Nanobody variants against the flagellar protein FlgN

The target is FlgN from an unclassified Devosia, possibly a single domain of it: MTSEQTELDTQFGFLITLMTELTALLDRENRALEAGLRTSLAFAAERTHERKAELSAELETWVSQVRSGQINLGLASPDVREQVTASSEALDAVVKENMERLKAGIETTRTRVEAIMSAIREQATSEGAYDATGRRARISDAPSSLLV

The starting binder is a nanobody (VHH): QVQLQESGGGLVQPGSSLRLSCAASGFTFDDYFMHWVRQAPGKGPEWVSIIGSGGDVTNYATSVKGRFSISRDNPSKTLYLQMNSLRPEDSAVYYCARIESLNQPVRALMNSKYRGQGTQVTVSS

Structure prediction before any mutation:
Amino acid sequence: MTSEQTELDTQFGFLITLMTELTALLDRENRALEAGLRTSLAFAAERTHERKAELSAELETWVSQVRSGQINLGLASPDVREQVTASSEALDAVVKENMERLKAGIETTRTRVEAIMSAIREQATSEGAYDATGRRARISDAPSSLLV
Amino acid sequence: QVQLQESGGGLVQPGSSLRLSCAASGFTFDDYFMHWVRQAPGKGPEWVSIIGSGGDVTNYATSVKGRFSISRDNPSKTLYLQMNSLRPEDSAVYYCARIESLNQPVRALMNSKYRGQGTQVTVSS
Repeated sequence: MTSEQTELDTQFGFLITLMTELTALLDRENRALEAGLRTSLAFAAERTHERKAELSAELETWVSQVRSGQINLGLASPDVREQVTASSEALDAVVKENMERLKAGIETTRTRVEAIMSAIREQATSEGAYDATGRRARISDAPSSLLV
Repeated sequence: QVQLQESGGGLVQPGSSLRLSCAASGFTFDDYFMHWVRQAPGKGPEWVSIIGSGGDVTNYATSVKGRFSISRDNPSKTLYLQMNSLRPEDSAVYYCARIESLNQPVRALMNSKYRGQGTQVTVSS
């Protein structure tokens, strides 16, 4: 093994470590999202969004350097190239799951808000009809239990 | 300012164990990947191990895999290297280093701004 190949293998070892940590972070987020809102909020409070952004920025730098040819994966040993590929595939899978779970969470929240607003509009429409005197009734002060 | 201080080195016999420590201050330790690097007399720097910022993800040079274990304690801002089954070829000054970027060449890890003073490990019969 040449000194140059050893150095490249070490640098790609850093990339493998980066991708593995991002995979683990996103997998923990995916498990939190799967477990529900309370678990998801506790996870979000742990500074996980800043860490996700930091790791992603490092990965983007790596991708740029490989794409530009500044770092040549083809010169790494076969074992290291295989590990990079496997780590990339694992990360891609967990990112795809993460995107789907985040999207589903947004849609669930939007649906709940729409249901609440629809109930409010129905109540307002019922109270907004004119009474027998022709006066427009005001919205009732009834408890807002429909909003929960 | 960034400060890293290694300790725990010494003179030991082959087959012995040592645990190195690295005390960190002056930066948000929890945010950084950390390295151990070593340098023997007359040789260039050799990367030993890396640990991710959360402590769960590790990797090792082939020469130490299975014998050395890297860990960290983020509350105490301390990095560790457990070295088992020590061999004469493990004799070196060991440095802990903060990684500024994961795409840096190994030689850049010896930048004195982001590494400690080192601790000597000598394995001799």

The site is mostly helical. Target F14, L18, L55 and W62 offer nonpolar surface, among the acidic E21 and E58 and the basic R28, R47 and R51. Numbering runs sequentially along each chain, not by an antibody scheme. Each round is compared with the baseline, the best design so far. All structures and outcomes here are computed, and none has been measured.

1. Q: Binder G54 in CDR2 grazes target E21, and I99 in CDR3 has no steady partner. Should we expect G54->S/I99->H to boost binding? A: Yes, a boost is predicted, and both changes enter the baseline. S54 still only grazes E21, while H99 hydrogen-bonds to target E58. Binder L102 gains packing against target L15 and W62 but loses its backbone bond to W62. A polar partner for E58 may explain the gain, though neither change is tested alone.

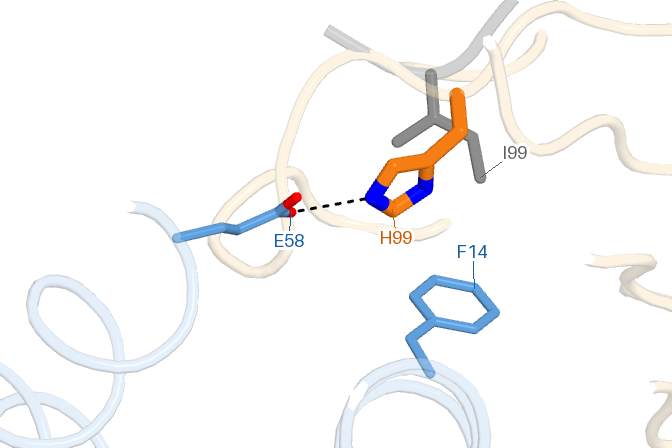
I99->H beside target F14 and E58, with the old side chain gray, the new one orange and target residues blue. Throughout, dashed lines are the polar contacts of just the one model drawn; a bond that most other predictions lack is treated as absent in the text.

2. Q: In CDR3, binder L102 lies against target F14, L15, L18, E58 and W62, and binder V106 against target T10. Does L102->W/V106->T improve recognition? A: No, predicted recognition worsens, and the baseline stays. W102 loses L15, and its backbone hydrogen bond moves from E58 to W62. T106 hydrogen-bonds to target E7 instead of resting on T10. The indole may be too bulky, or the polar threonine a poor trade.

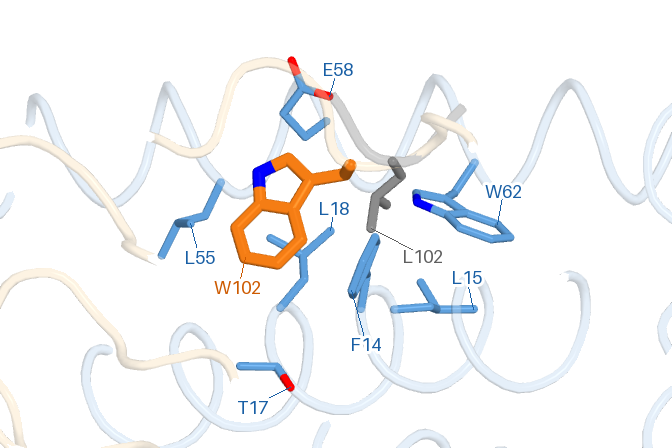
L102->W among target F14, L15, L18, E58 and W62.

3. Q: Binder G52 in CDR2 only brushes target E21, and P105 in CDR3 brushes target E7 and Q11. Before we order G52->K/P105->M, does it hurt binding? A: Yes, predicted binding suffers badly, so we leave it. The binder cannot be placed reliably, leaving no new contacts to read. Possibly a long lysine finds no room where glycine sits, but the methionine could also contribute.

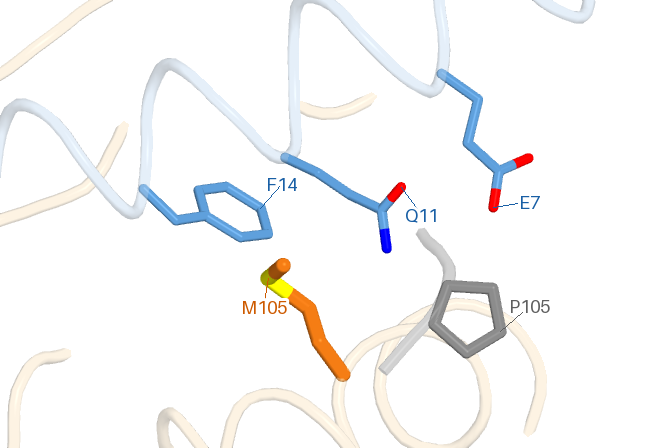
P105->M laid onto the baseline pose, near target E7, Q11 and F14.

4. Q: Binder H35 in CDR1 rests against target F14, and binder G52 skims target E21. Is binding better after H35->W/G52->Y, or not? A: Not. It is predicted to be far worse, and neither change is kept. No trustworthy arrangement of the complex emerges. Two larger aromatic side chains could hold the binder off the target helix.

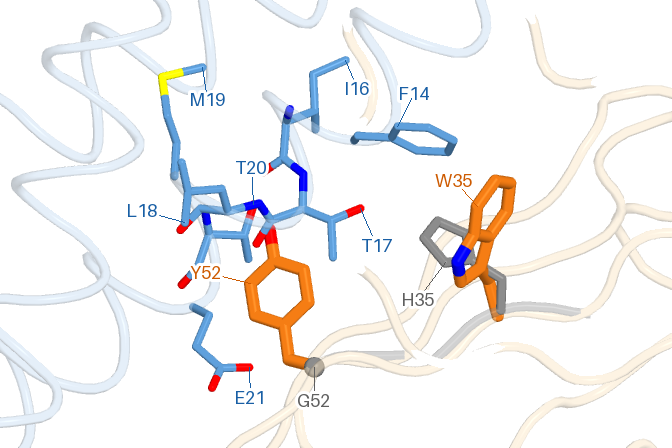
G52->Y and H35->W laid onto the baseline pose, with target F14, T17, L18 and E21.

5. Q: Binder S53 in CDR2 hydrogen-bonds to target E21 and R51, while binder L102 covers target F14, L15, L18, E58 and W62. Is the S53->L/L102->P variant worse at binding than the baseline? A: No, it is predicted to be better, and becomes the baseline. L53 keeps the backbone bond to E21 and lies along E21 and R51. P102 sits against target E58, T61 and W62, with a backbone bond to W62, and binder N103 reaches target I71. Leucine may suit the carbon stems of charged side chains, and proline may steady CDR3, but their shares cannot be separated.

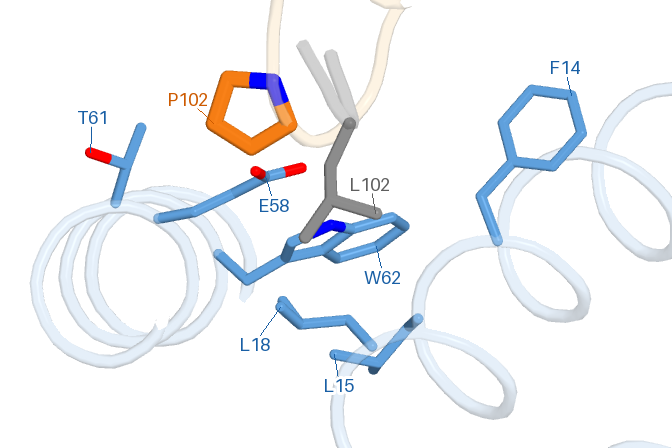
L102->P with target F14, L15, L18, E58, T61 and W62.

6. Q: Binder D31 in CDR1 forms a salt bridge with target R47, although the like-charged target E54 is close. What does D31->Y do to the strength of the complex? A: It weakens the modelled complex, so D31 stays. Y31 hydrogen-bonds to R47 and leans on both R47 and target E50. The charge pair is apparently worth more than these neutral contacts.

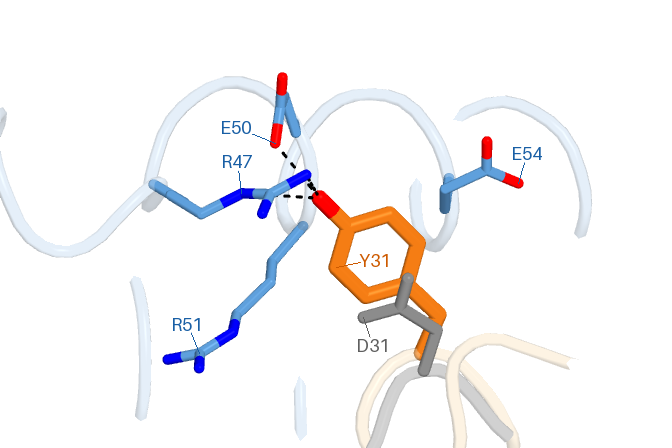
D31->Y beside target R47, E50, R51 and E54.

7. Q: Binder P105 makes only glancing contact with target Q11. Should we expect P105->H to boost binding? A: No, expect about the same, and the baseline keeps proline. H105 settles against target E7, while binder V106 loses its contact with target T10. The gain and the loss may simply cancel.

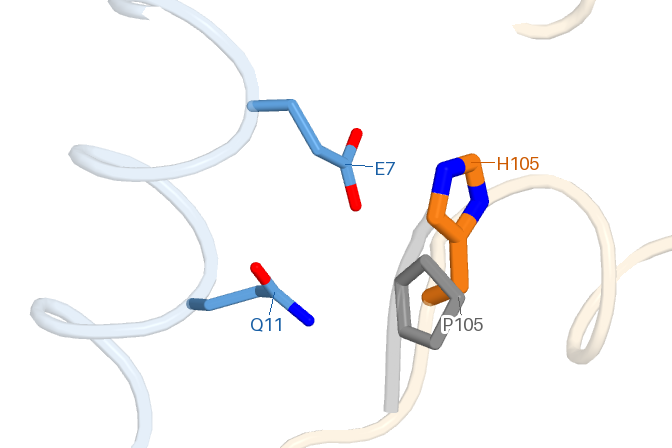
P105->H near target E7 and Q11.

8. Q: Binder H99 now touches target F14 as well as hydrogen-bonding to target E58. Does H99->R confer improved recognition? A: No, predicted recognition worsens, and H99 remains. R99 hardly engages either partner, though binder D31 gains contact with target E54. A positive charge near glutamate sounds attractive, but the compact ring probably fits here better than a long, flexible chain.

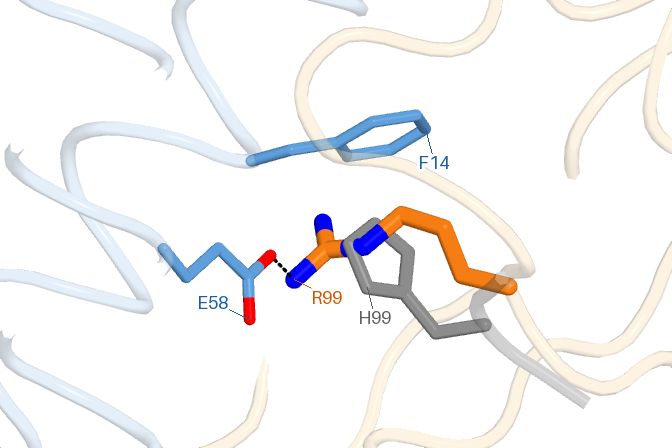
H99->R with target F14 and E58.

9. Q: Binder L53 lies along target E21 and R51, and binder P102 against target E58, T61 and W62. Before L53->G/P102->L goes on the order sheet, does it hurt binding? A: Yes, computed binding suffers, and the baseline holds. G53 retains only the backbone bond to E21. L102 reaches target F14 and L18 but gives up T61 and the backbone bond to W62. Lost packing at 53 and looser loops are both plausible causes.

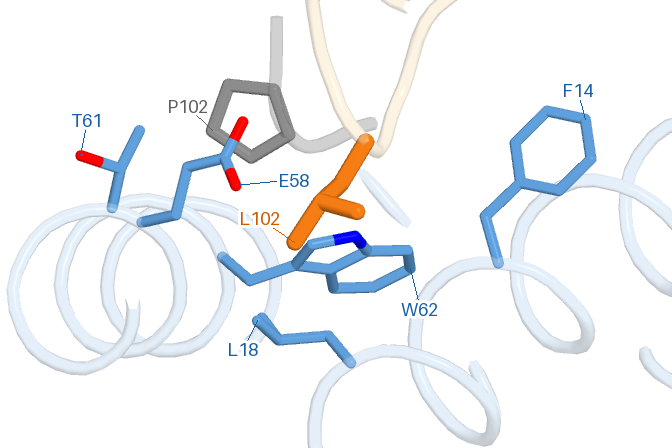
P102->L among target F14, L18, E58, T61 and W62.

10. Q: Start again from binder L53 on target E21 and R51, and binder P102 on target E58, T61 and W62. Is binding better after L53->D/P102->L, or not? A: Not. The prediction is worse, and the pair is dropped. D53 forms a salt bridge with R51 but brings negative charge close to E21. L102 holds only E58, binder H99 loses target F14, and binder N103 loses target W62 and I71. Repulsion may offset the bridge, and the reduced CDR3 contact may matter too.

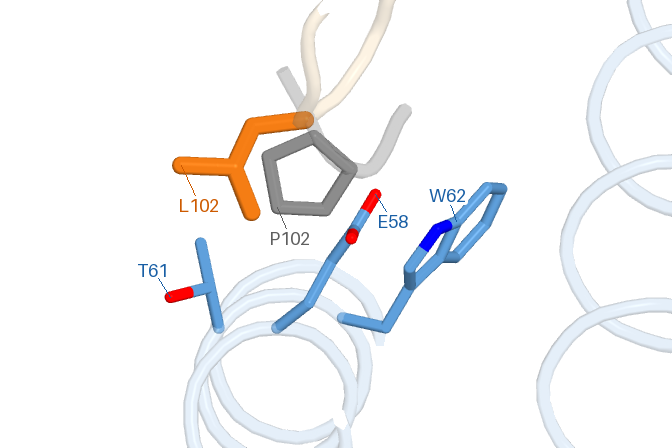
P102->L beside target E58, T61 and W62.

11. Q: Binder F33 in CDR1 nestles among target T17, L18, E21 and L55, while Q104 in CDR3 skims target Q11 and F14. Is the F33->S/Q104->L variant worse at binding than the baseline? A: Yes, it is predicted to be far worse, and is set aside. S33 has no lasting contact, and L104 only skims Q11. Binder N103 also loses its backbone bond to Q11 and its packing against target W62 and I71. The space vacated by the phenyl ring is a likely cause, though not an isolated one.

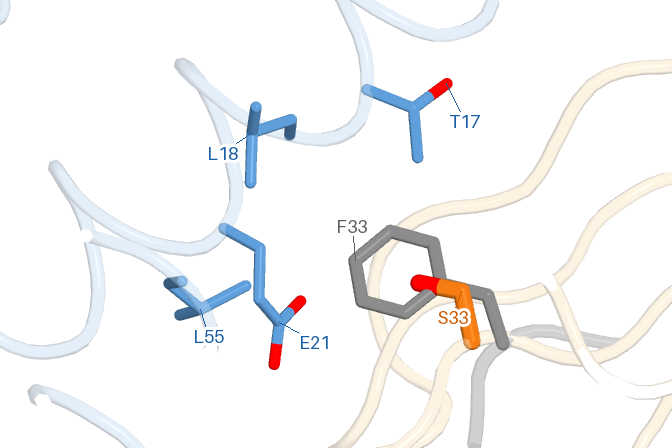
F33->S with target T17, L18, E21 and L55.

12. Q: Binder G52 has just a faint contact with target E21. What does G52->N alone do to the strength of the complex? A: It greatly weakens the predicted complex, so glycine stays. No dependable binding geometry is found. The position may lack room for a side chain, or need a backbone shape that glycine allows. Either would also fit rounds 3 and 4, and shows why sparse contact need not mean spare room.

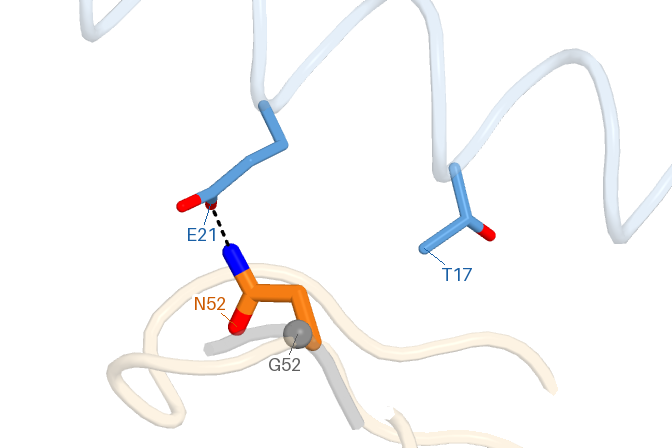
G52->N near target T17 and E21.

13. Q: Binder D31 pairs with target R47, and V57 in CDR2 rests on target T17, T20 and E21. Should we expect D31->Q/V57->Y to boost binding? A: No, expect a steep decline, and the baseline stands. The placement is too uncertain to give contacts. Glutamine removes the charge that pairs with R47, and tyrosine may crowd the helix.

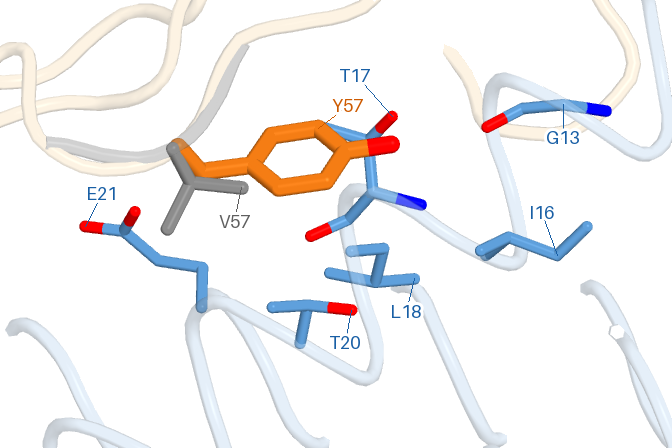
V57->Y laid onto the baseline pose, by target I16, T17, T20 and E21.

14. Q: Binder D31 bridges to target R47, and I50 in CDR2 lies against target F14 and T17. Does D31->W/I50->K improve recognition? A: No, predicted recognition worsens sharply, and neither change is carried on. Without a credible docked structure, we have only chemistry to go on: tryptophan cannot form the salt bridge, and lysine may bury a charge beside F14.

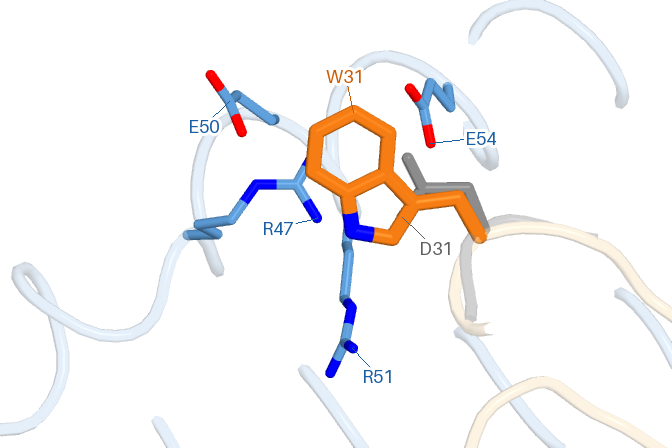
D31->W laid onto the baseline pose, with target R47, E50, R51 and E54.

15. Q: Binder F33 contacts target T17, L18, E21 and L55, and binder V57 contacts target T17, T20 and E21. Before we order F33->T/V57->N, does it hurt binding? A: Yes, modelled binding suffers greatly, and we keep the baseline. The binder finds no convincing position. Both changes put polar groups in place of nonpolar ones, which probably undermines packing along the same stretch of helix.

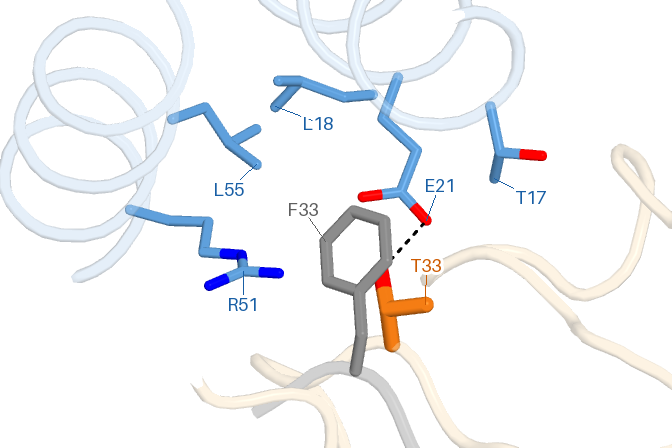
F33->T among target T17, L18, E21, R51 and L55.

16. Q: Binder V57 sits against target T17, T20 and E21. Is binding better after V57->A, or not? A: Better, yes, by prediction, and A57 joins the baseline. Alanine keeps the same partners. Binder S54 now hydrogen-bonds to E21 through backbone and side chain, and binder D56 regains the salt bridge to target R28 that it has in the starting design. The smaller side chain seems to let CDR2 settle closer.

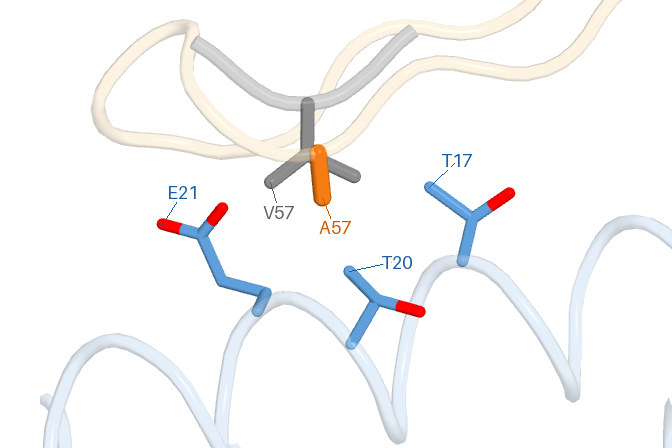
V57->A beside target T17, T20 and E21.

17. Q: Binder F33 meets target T17, L18, E21 and L55, and binder L53 now meets target E21, R51 and L55. Is the F33->Y/L53->S variant worse at binding than the baseline? A: Yes, it is computed to be far worse, and is not kept. Y33 retains the ring's partners and hydrogen-bonds to E21. S53 bonds to E21 and R51, while binder S54 loses its side-chain bond to E21. The contacts do not readily explain so large a drop, though the hydroxyls may compete for E21 and be costly to bury.

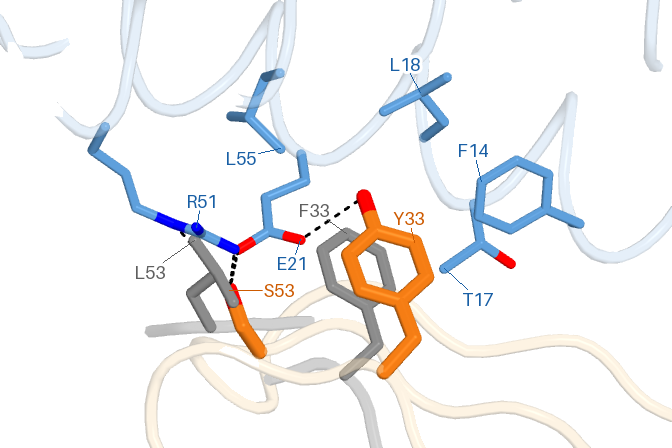
F33->Y and L53->S with target T17, L18, E21, R51 and L55.

18. Q: Binder S54 hydrogen-bonds to target E21, and T58 in CDR2 grazes target T17. What does S54->R/T58->K do to the strength of the complex? A: Nothing notable is predicted, so the baseline is unchanged. R54 keeps only the backbone bond to E21 and lies against the like-charged target R28, while K58 still grazes T17. Binder D56 gains contact with target A24 and a backbone bond to E21, whose charge it also approaches. Added contact and added repulsion may balance.

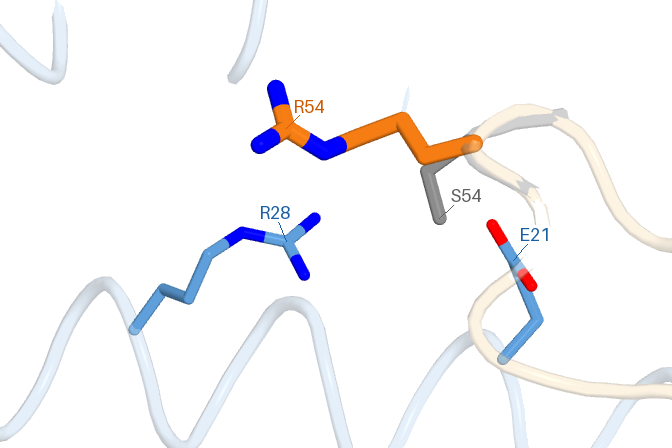
S54->R near target E21 and R28.

The best design overall comes from round 16, carries S53->L/G54->S/V57->A/I99->H/L102->P, and is predicted to bind far better than the start, with moderate confidence in its modelled interface: QVQLQESGGGLVQPGSSLRLSCAASGFTFDDYFMHWVRQAPGKGPEWVSIIGLSGDATNYATSVKGRFSISRDNPSKTLYLQMNSLRPEDSAVYYCARHESPNQPVRALMNSKYRGQGTQVTVSS

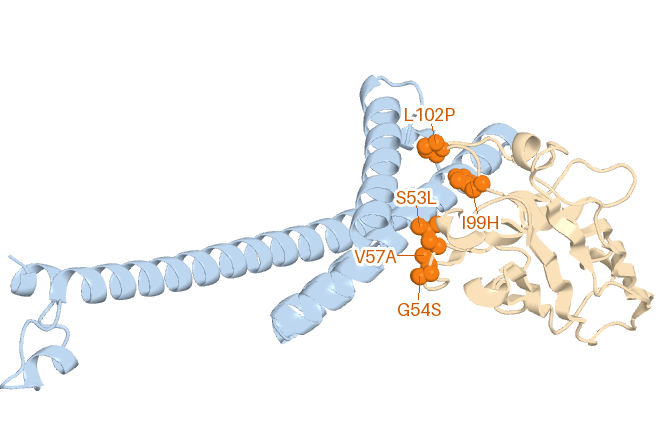
The whole final complex, with the target pale blue, the binder pale orange and side chains that differ from the start as orange spheres.

So what does FlgN want from a binder? The predictions favor close, largely nonpolar packing over target F14, T17 and L18, supplied by binder F33, H35, I50 and the framework residue W47. In CDR2 they favor glycine at 52 and a small alanine at 57, each supported by a single change. Leucine at binder 53 covers the stems of target E21 and R51, though it is only tested alongside other changes. Binder aspartates at 31 and 56 pair with target R47 and R28.

In CDR3, the predictions prefer histidine to arginine at 99, against target F14. They favor proline at 102, against target E58, T61 and W62, at least in company with binder L53. Binder N103 and V106 extend the interface toward target Q11, Q65 and E7, while binder positions 54, 58 and 105 appear to tolerate some variety.

The predictions disfavor a side chain at 52 and loss of the acid at 31. From paired changes, and so less certainly, they also disfavor polar replacements for F33, lysine at 50, and large aromatics at 35, 57 or 102. Throughout, a new hydrogen bond or salt bridge is no guarantee of better predicted binding, and close fit seems to count for more.